Interviewer: What are we starting from? I have a 91-residue minibinder and its target, an ImmA/IrrE family metallo-endopeptidase from Bacteroidota.

Target: MFLQPSDFFQQLQQLCLKAGVIVVYSPSLPSVPIHGATRWNNNIPLIQLTGRYKQNDIFWFTFFHEAGHILEHSKKYISLENISYKGEDERFEKEADNIAIEYTFSTKNEAKFLALDSFEDDVIESFAQKNKIHPAIIVGRLQYKRLISFKEKRHFFVPINLGE

Starting design: SLEEKREEYRKLLKELLKEIEKKLQEYAKKAKKKGKDGYIGDHEIFHKISHIYDDLDDVDDLTEEEIDEYEDDIREIAKEVKEKIEKKIKQ

The two are predicted to dock like this:
């Protein structure tokens, strides 16, 4: 999805701030067990990213998952007029996951990749370049779907630099 | 020594992954008895397992201080994964 210029996180923070969303990275917080959280501080949405983010696919999935919660907050506000949101925490988490799926490696692009019928490194790299998807994101999806094991293709995973 | 700490951490990570795989196999067995796919299909579980594999990949690059800091975190991650799998087994 994203190449890693040296200031990409600052660019991300600036883009989100223009949209009214604060994004922070808090490495001094406990790294257990939360990769990210969404909260509201005086009605201002804030995405807090924590953890080590050794895999850039997990970073972007986490970011879009938390951004999905901001979209769900708009839906919750409308739904509060109906006063029926008990037992919906799991639904909201699934919606956030779906947003993250579509913004990292869409179902459409996944189907195109799988139609190539190959998991060789050069096929992954070529598809990634053509579709502007980081190859680590493709590998992570293959592992998630158990099409390859957790041990396979791990050389594609690149640590993400957040500008400590 | 640093190499002794790295070997102890590697053994810990492998044991945690073995415990998690056992739970995943238990889930798969129960799901298949219900005529369902034996795959648990949960991004949180997947991401947490991936963290344990990341530490296993990096063990030879970790300092004593990093191992001391990470060990409690990784035990908690593994505990959360096992608890979440167990919850899905009971559903």

Designer: The binder lays its second helix across the target. Binder H43, F46 and H47 settle against a largely hydrophobic surface that includes target F61, Y144 and F150. Farther along, binder D54, D55, D57 and D58 meet the positive charges of target R52, K54 and R154. These structures, and every verdict on whether an edit helps, hurts or preserves binding, are computed rather than measured.

Interviewer: Binder D58 forms a salt bridge with target K54. What does D58K do?

Designer: Predicted affinity stays about the same, so the starting design remains the running best. The lysine gives up the bridge and rests against target Y53, which suggests that this charge pair is dispensable.

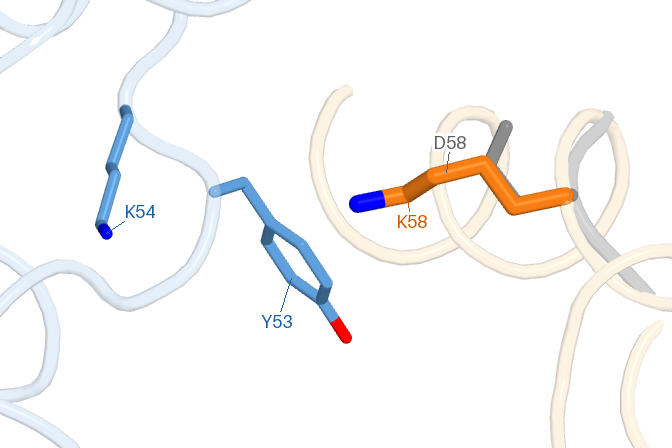
D58K beside target Y53 and K54, with the old side chain gray, the new one orange and target residues blue. Here and below, any dashes link polar atoms that lie close in one sampled model; the text follows the consensus of the predictions, so the two can differ.

Interviewer: And H43P? That histidine touches target F61, D97, I101 and Y144, and hydrogen-bonds to the tyrosine.

Designer: It is expected to reduce affinity sharply, and the variant has no reliable placement on the target. Proline probably sacrifices those contacts and may also distort the backbone.

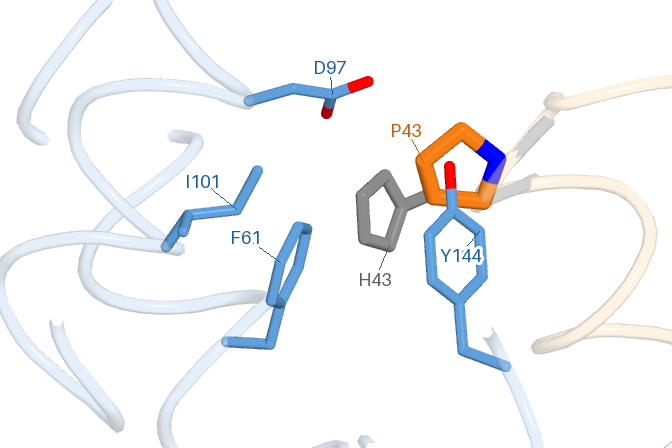
H43P overlaid on the earlier pose, with target F61, D97, I101 and Y144.

Interviewer: Suppose the same histidine changes through H43D, together with F46Y. Binder F46 lies against target G140, Q143, Y144 and F150.

Designer: This pair is expected to reduce affinity greatly, and no dependable pose emerges. Aspartate may be repelled by target D97, or the added hydroxyl may crowd its neighbours; the two effects can't be separated.

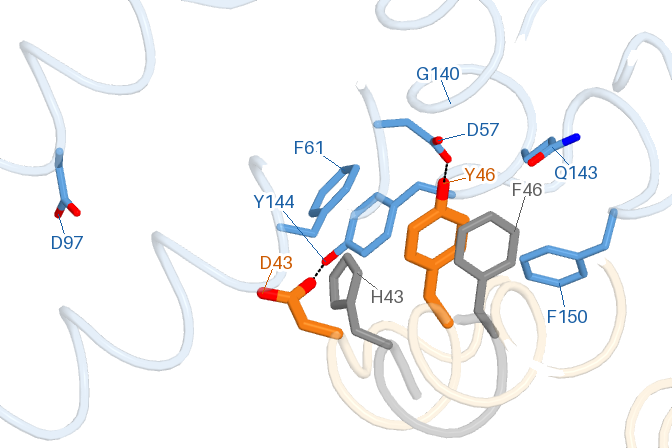
H43D and F46Y among target residues including F61, D97, Y144 and F150.

Interviewer: What about H51W, where the binder's histidine touches and hydrogen-bonds to target H35?

Designer: Affinity is expected to hold steady. Tryptophan contacts target H35 and I58 without the hydrogen bond. Binder G41 also loses its backbone bond to target Y144, and binder H43 its contact with target D97, so gains and losses may cancel.

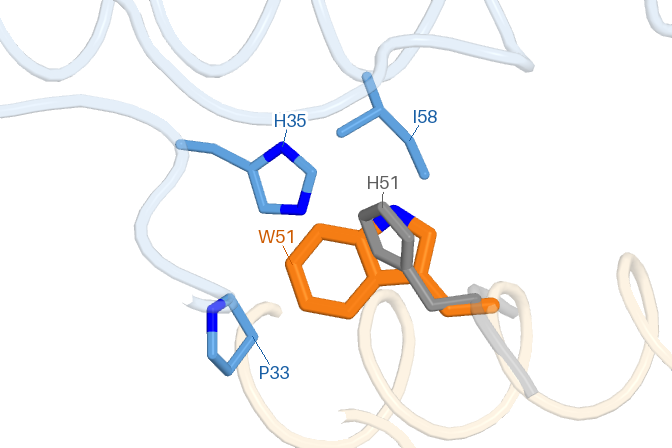
H51W with target P33, H35 and I58.

Interviewer: Binder D54 touches target K54, hydrogen-bonds to target Q55 and pairs with target R154. How does D54F fare?

Designer: A large reduction in affinity is expected, with no trustworthy pose. A phenyl ring can supply neither polar interaction, and it probably suits this charged patch poorly.

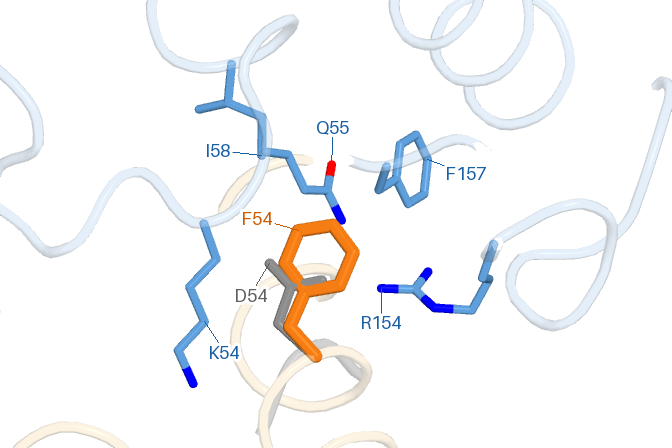
D54F overlaid on the earlier pose, with target K54, Q55, I58, R154 and F157.

Interviewer: Take D42F with Y53Q. Binder D42, in a loop, only grazes target Y144, while binder Y53 leans on target F150, K151 and R154.

Designer: Together they are expected to reduce affinity severely, leaving the binder's placement uncertain. Losing the tyrosine's broad ring is a plausible cause, though the loop edit could contribute.

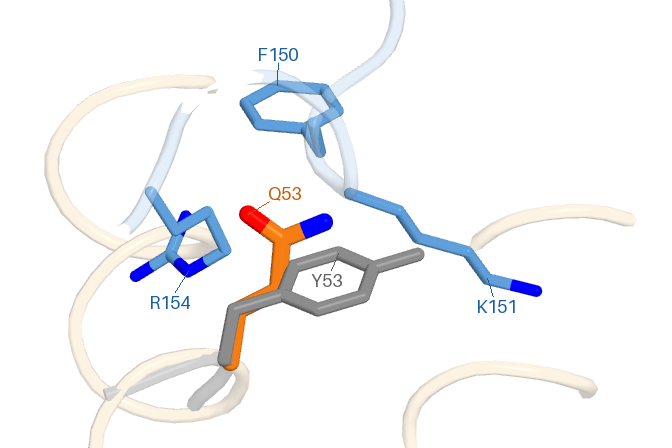
Y53Q overlaid on the earlier pose, with target F150, K151 and R154.

Interviewer: And Y39F with I49V? Binder Y39, also in the loop, touches target Y144 and R146 and hydrogen-bonds to the former's backbone. Binder I49 meets target F150.

Designer: They are expected to leave affinity much as it is. Phenylalanine loses the bond but contacts target Y144, K145 and R146, and valine still reaches target F150. The retained packing seems sufficient.

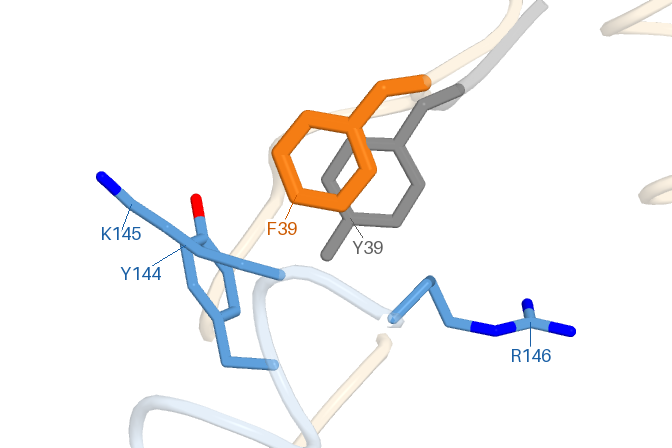
Y39F beside target Y144, K145 and R146.

Interviewer: What happens with H43N and H47V? Binder H43 has its contacts around target F61 and Y144, and binder H47 rests on target I58 and F61.

Designer: The variant is expected to reduce affinity, and it finds no convincing pose. Both replacements are smaller and may leave the surface around target F61 poorly covered, but neither can be blamed alone.

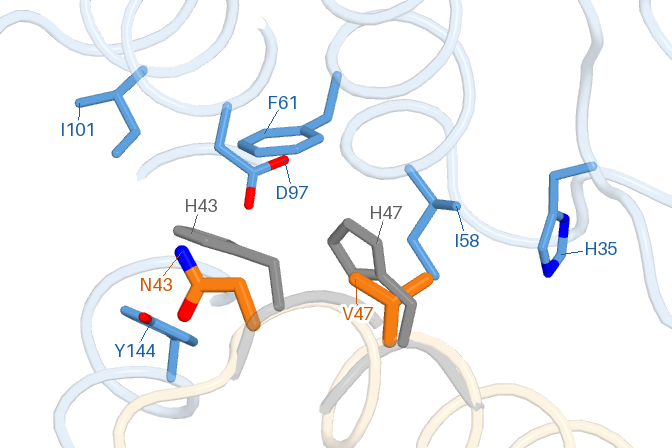
H43N and H47V overlaid on the earlier pose, with target residues including I58, F61 and Y144.

Interviewer: D72S changes a residue in the binder's third helix that has no lasting target contact. What follows?

Designer: No real shift in affinity is predicted. Serine makes no steady contact either. The bridge from binder D55 to target K54 disappears, apparently at little cost.

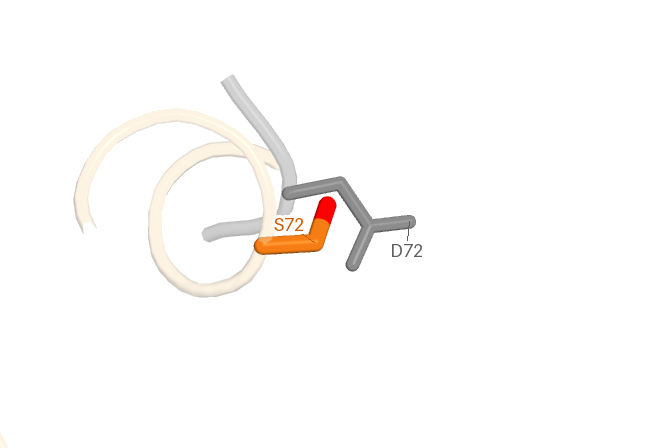
D72S, with no target residue near enough to draw.

Interviewer: Binder D57 forms a salt bridge with target R154. What does D57E bring?

Designer: It is expected to preserve affinity. Glutamate keeps the bridge and also lies along the arginine, so the site seems to accept either length of acid.

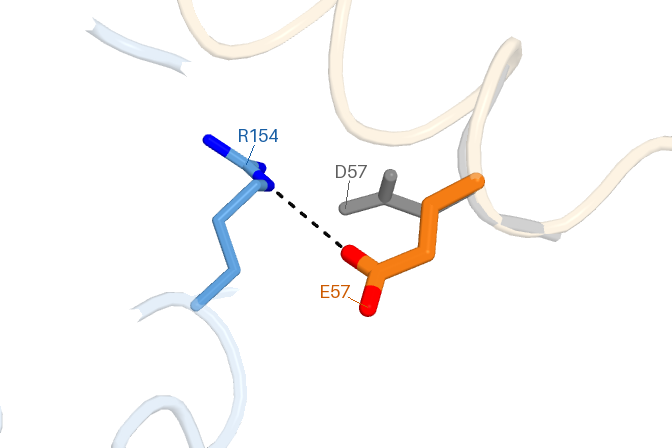
D57E beside target R154.

Interviewer: And K48R, where the binder's lysine just brushes target P33?

Designer: Expected affinity is essentially unchanged. The arginine and binder I77 both contact target I34, and binder D42 gains a backbone hydrogen bond to target Y144. Binder D54 and D55 lose their contacts with target K54, perhaps offsetting those gains.

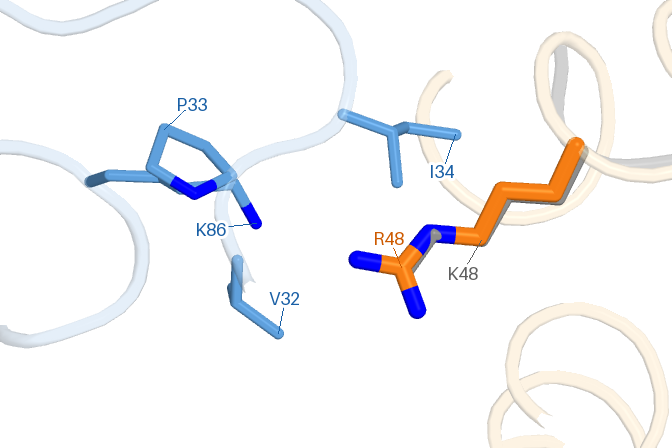
K48R with target V32, P33, I34 and K86.

Interviewer: Returning to binder D57 and its bridge to target R154, what about D57L?

Designer: That edit is expected to reduce affinity steeply, and no pose is reliable. Since glutamate is tolerated and leucine isn't, the negative charge probably matters. The running best is still the starting design.

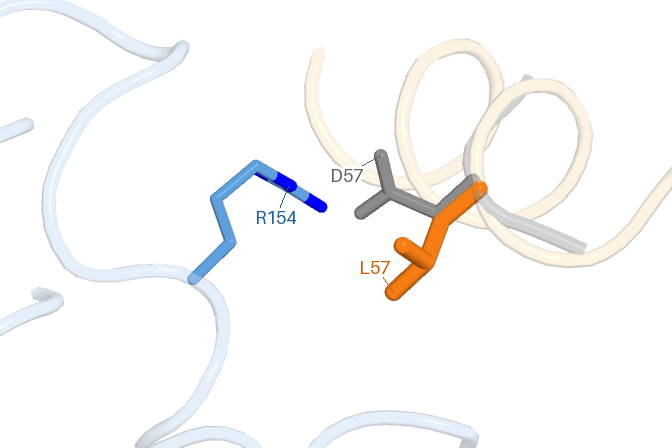
D57L overlaid on the earlier pose, beside target R154.

Interviewer: Consider L24R with D73E. Binder L24, in the first helix, has no steady target contact, and binder D73, in the third, scarcely reaches target S31.

Designer: The pair is expected to enhance affinity and becomes the running best. The longer glutamate forms a salt bridge with target R52, while the new arginine sits near target R146, a like charge. The bridge is the likelier benefit, although no variant isolates it.

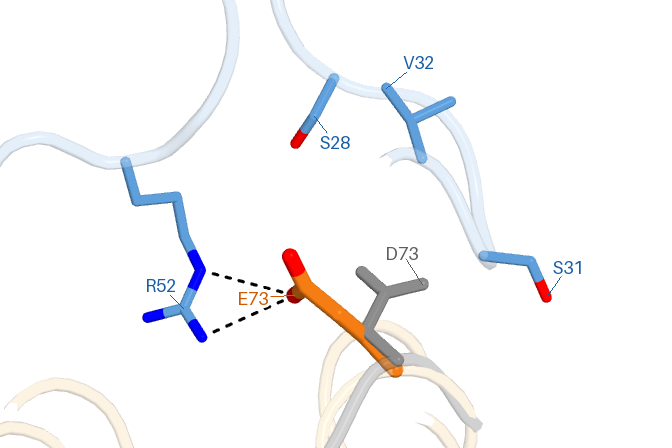
D73E with target S28, S31, V32 and R52.

Interviewer: On that background, what does F46H do to the ring lying against target G140, Q143, Y144 and F150?

Designer: Enhanced affinity is expected, and the edit is carried forward. Histidine keeps those contacts except for target G140. A smaller, more polar ring may sit better beside target Q143, but the contacts don't really explain the gain.

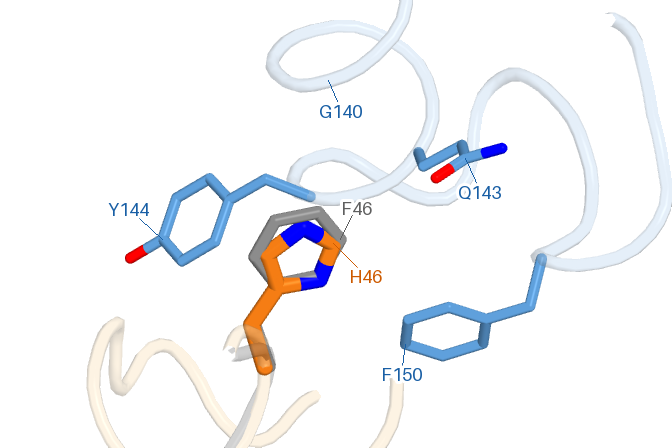
F46H among target G140, Q143, Y144 and F150.

Interviewer: How about K48V with D54Q? Binder K48 skims target P33, and binder D54 engages target K54, Q55 and R154.

Designer: This variant is expected to enhance affinity, so both edits join the running best. Valine has no steady contact here. Glutamine still touches target K54 and Q55 and hydrogen-bonds to target R154. Binder S50 gains a hydrogen bond to that arginine too, and the backbone of binder G41 bonds to target Y144. Given D54F, position 54 may need hydrogen bonding more than charge, though the credit can't be divided between the edits.

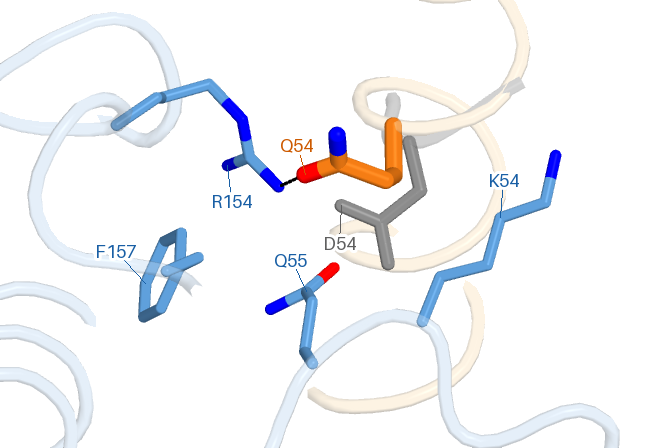
D54Q with target K54, Q55, R154 and F157.

Interviewer: In the running best, binder H43 touches target F61, I101 and Y144. What does H43W do?

Designer: It is expected to enhance affinity and is kept. Tryptophan holds those contacts and extends to target D97 and R141. Its larger ring probably fills the site more completely, which fits the poorer predictions for variants with proline, aspartate or asparagine there.

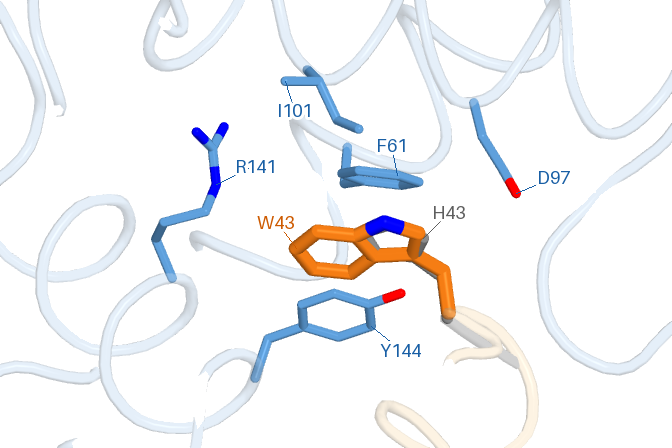
H43W among target F61, D97, I101, R141 and Y144.

Interviewer: And Y70W, in the binder's third helix, where tyrosine rests against target R52?

Designer: That one is expected to reduce affinity, so tyrosine stays. Tryptophan touches both target R52 and K54, which leaves the loss unexplained by the contacts.

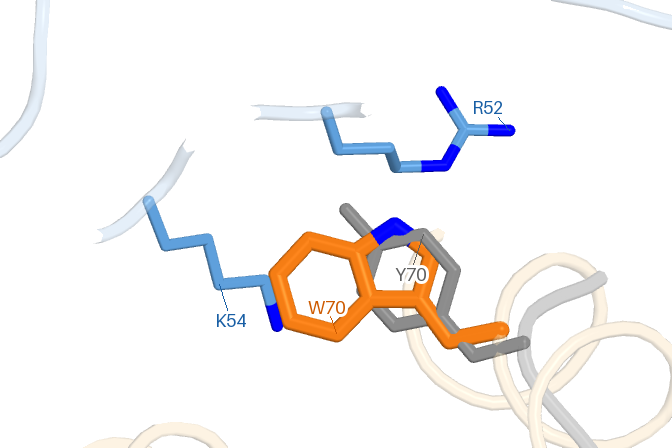
Y70W beside target R52 and K54.

Interviewer: What about Y9W, in the binder's first helix, where tyrosine hardly meets target R52?

Designer: Affinity is expected to stay level, and the running best stands. Tryptophan makes no lasting target contact, so this position probably lies outside the working interface.

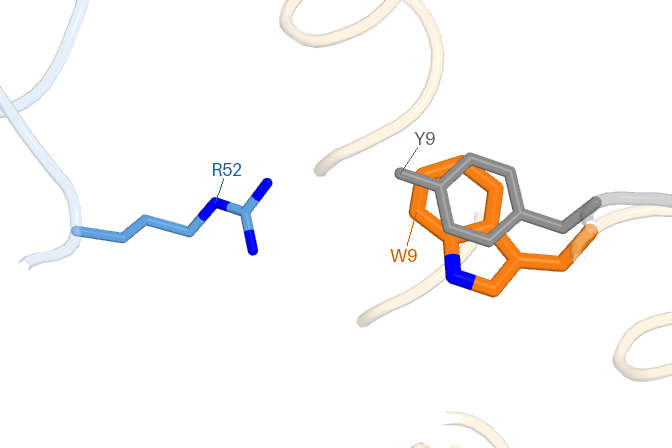
Y9W with target R52.

Interviewer: Which design comes out best overall?

Designer: The one carrying L24R, H43W, F46H, K48V, D54Q and D73E. Together these edits are expected to enhance affinity greatly over the start, and the interface is modelled with confidence.

Final design: SLEEKREEYRKLLKELLKEIEKKRQEYAKKAKKKGKDGYIGDWEIHHVISHIYQDLDDVDDLTEEEIDEYEDEIREIAKEVKEKIEKKIKQ

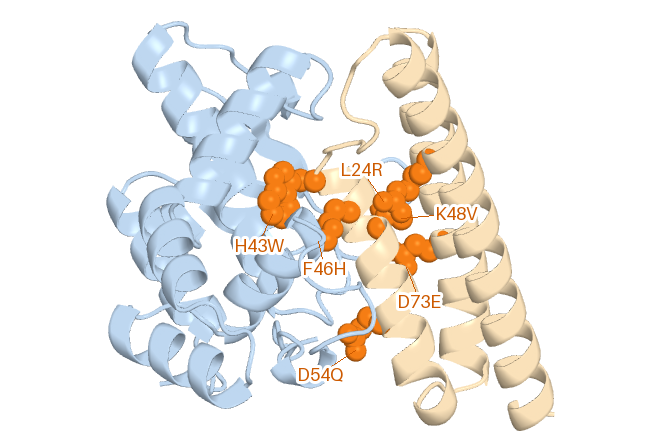
The final complex, with the target pale blue, the binder pale orange and side chains that differ from the start as orange spheres.

Interviewer: So what does this target want from a binder?

Designer: The predictions favor a helix that brings rings to the hydrophobic surface and polar groups to the basic patch. On the binder, that means tryptophan at 43 against target F61, I101 and Y144, with histidine at 46 beside target Q143 and F150. Binder H47 covers target I58 and F61, while binder I49 and Y53 gather around target F150.

At target R154, they favor an acid at binder position 57, supported by hydrogen bonds from binder S50 and Q54. Target R52 is met by binder D55, E73 and Y70. Binder positions 9, 39, 51, 58 and 72 tolerate the replacements tried.

On the binder, the predictions argue against proline at 43, hydrophobic replacements at 54 or 57, and tryptophan at 70. With less certainty, because those edits come in pairs, they also discourage trading the rings at 43, 47 and 53 for smaller side chains.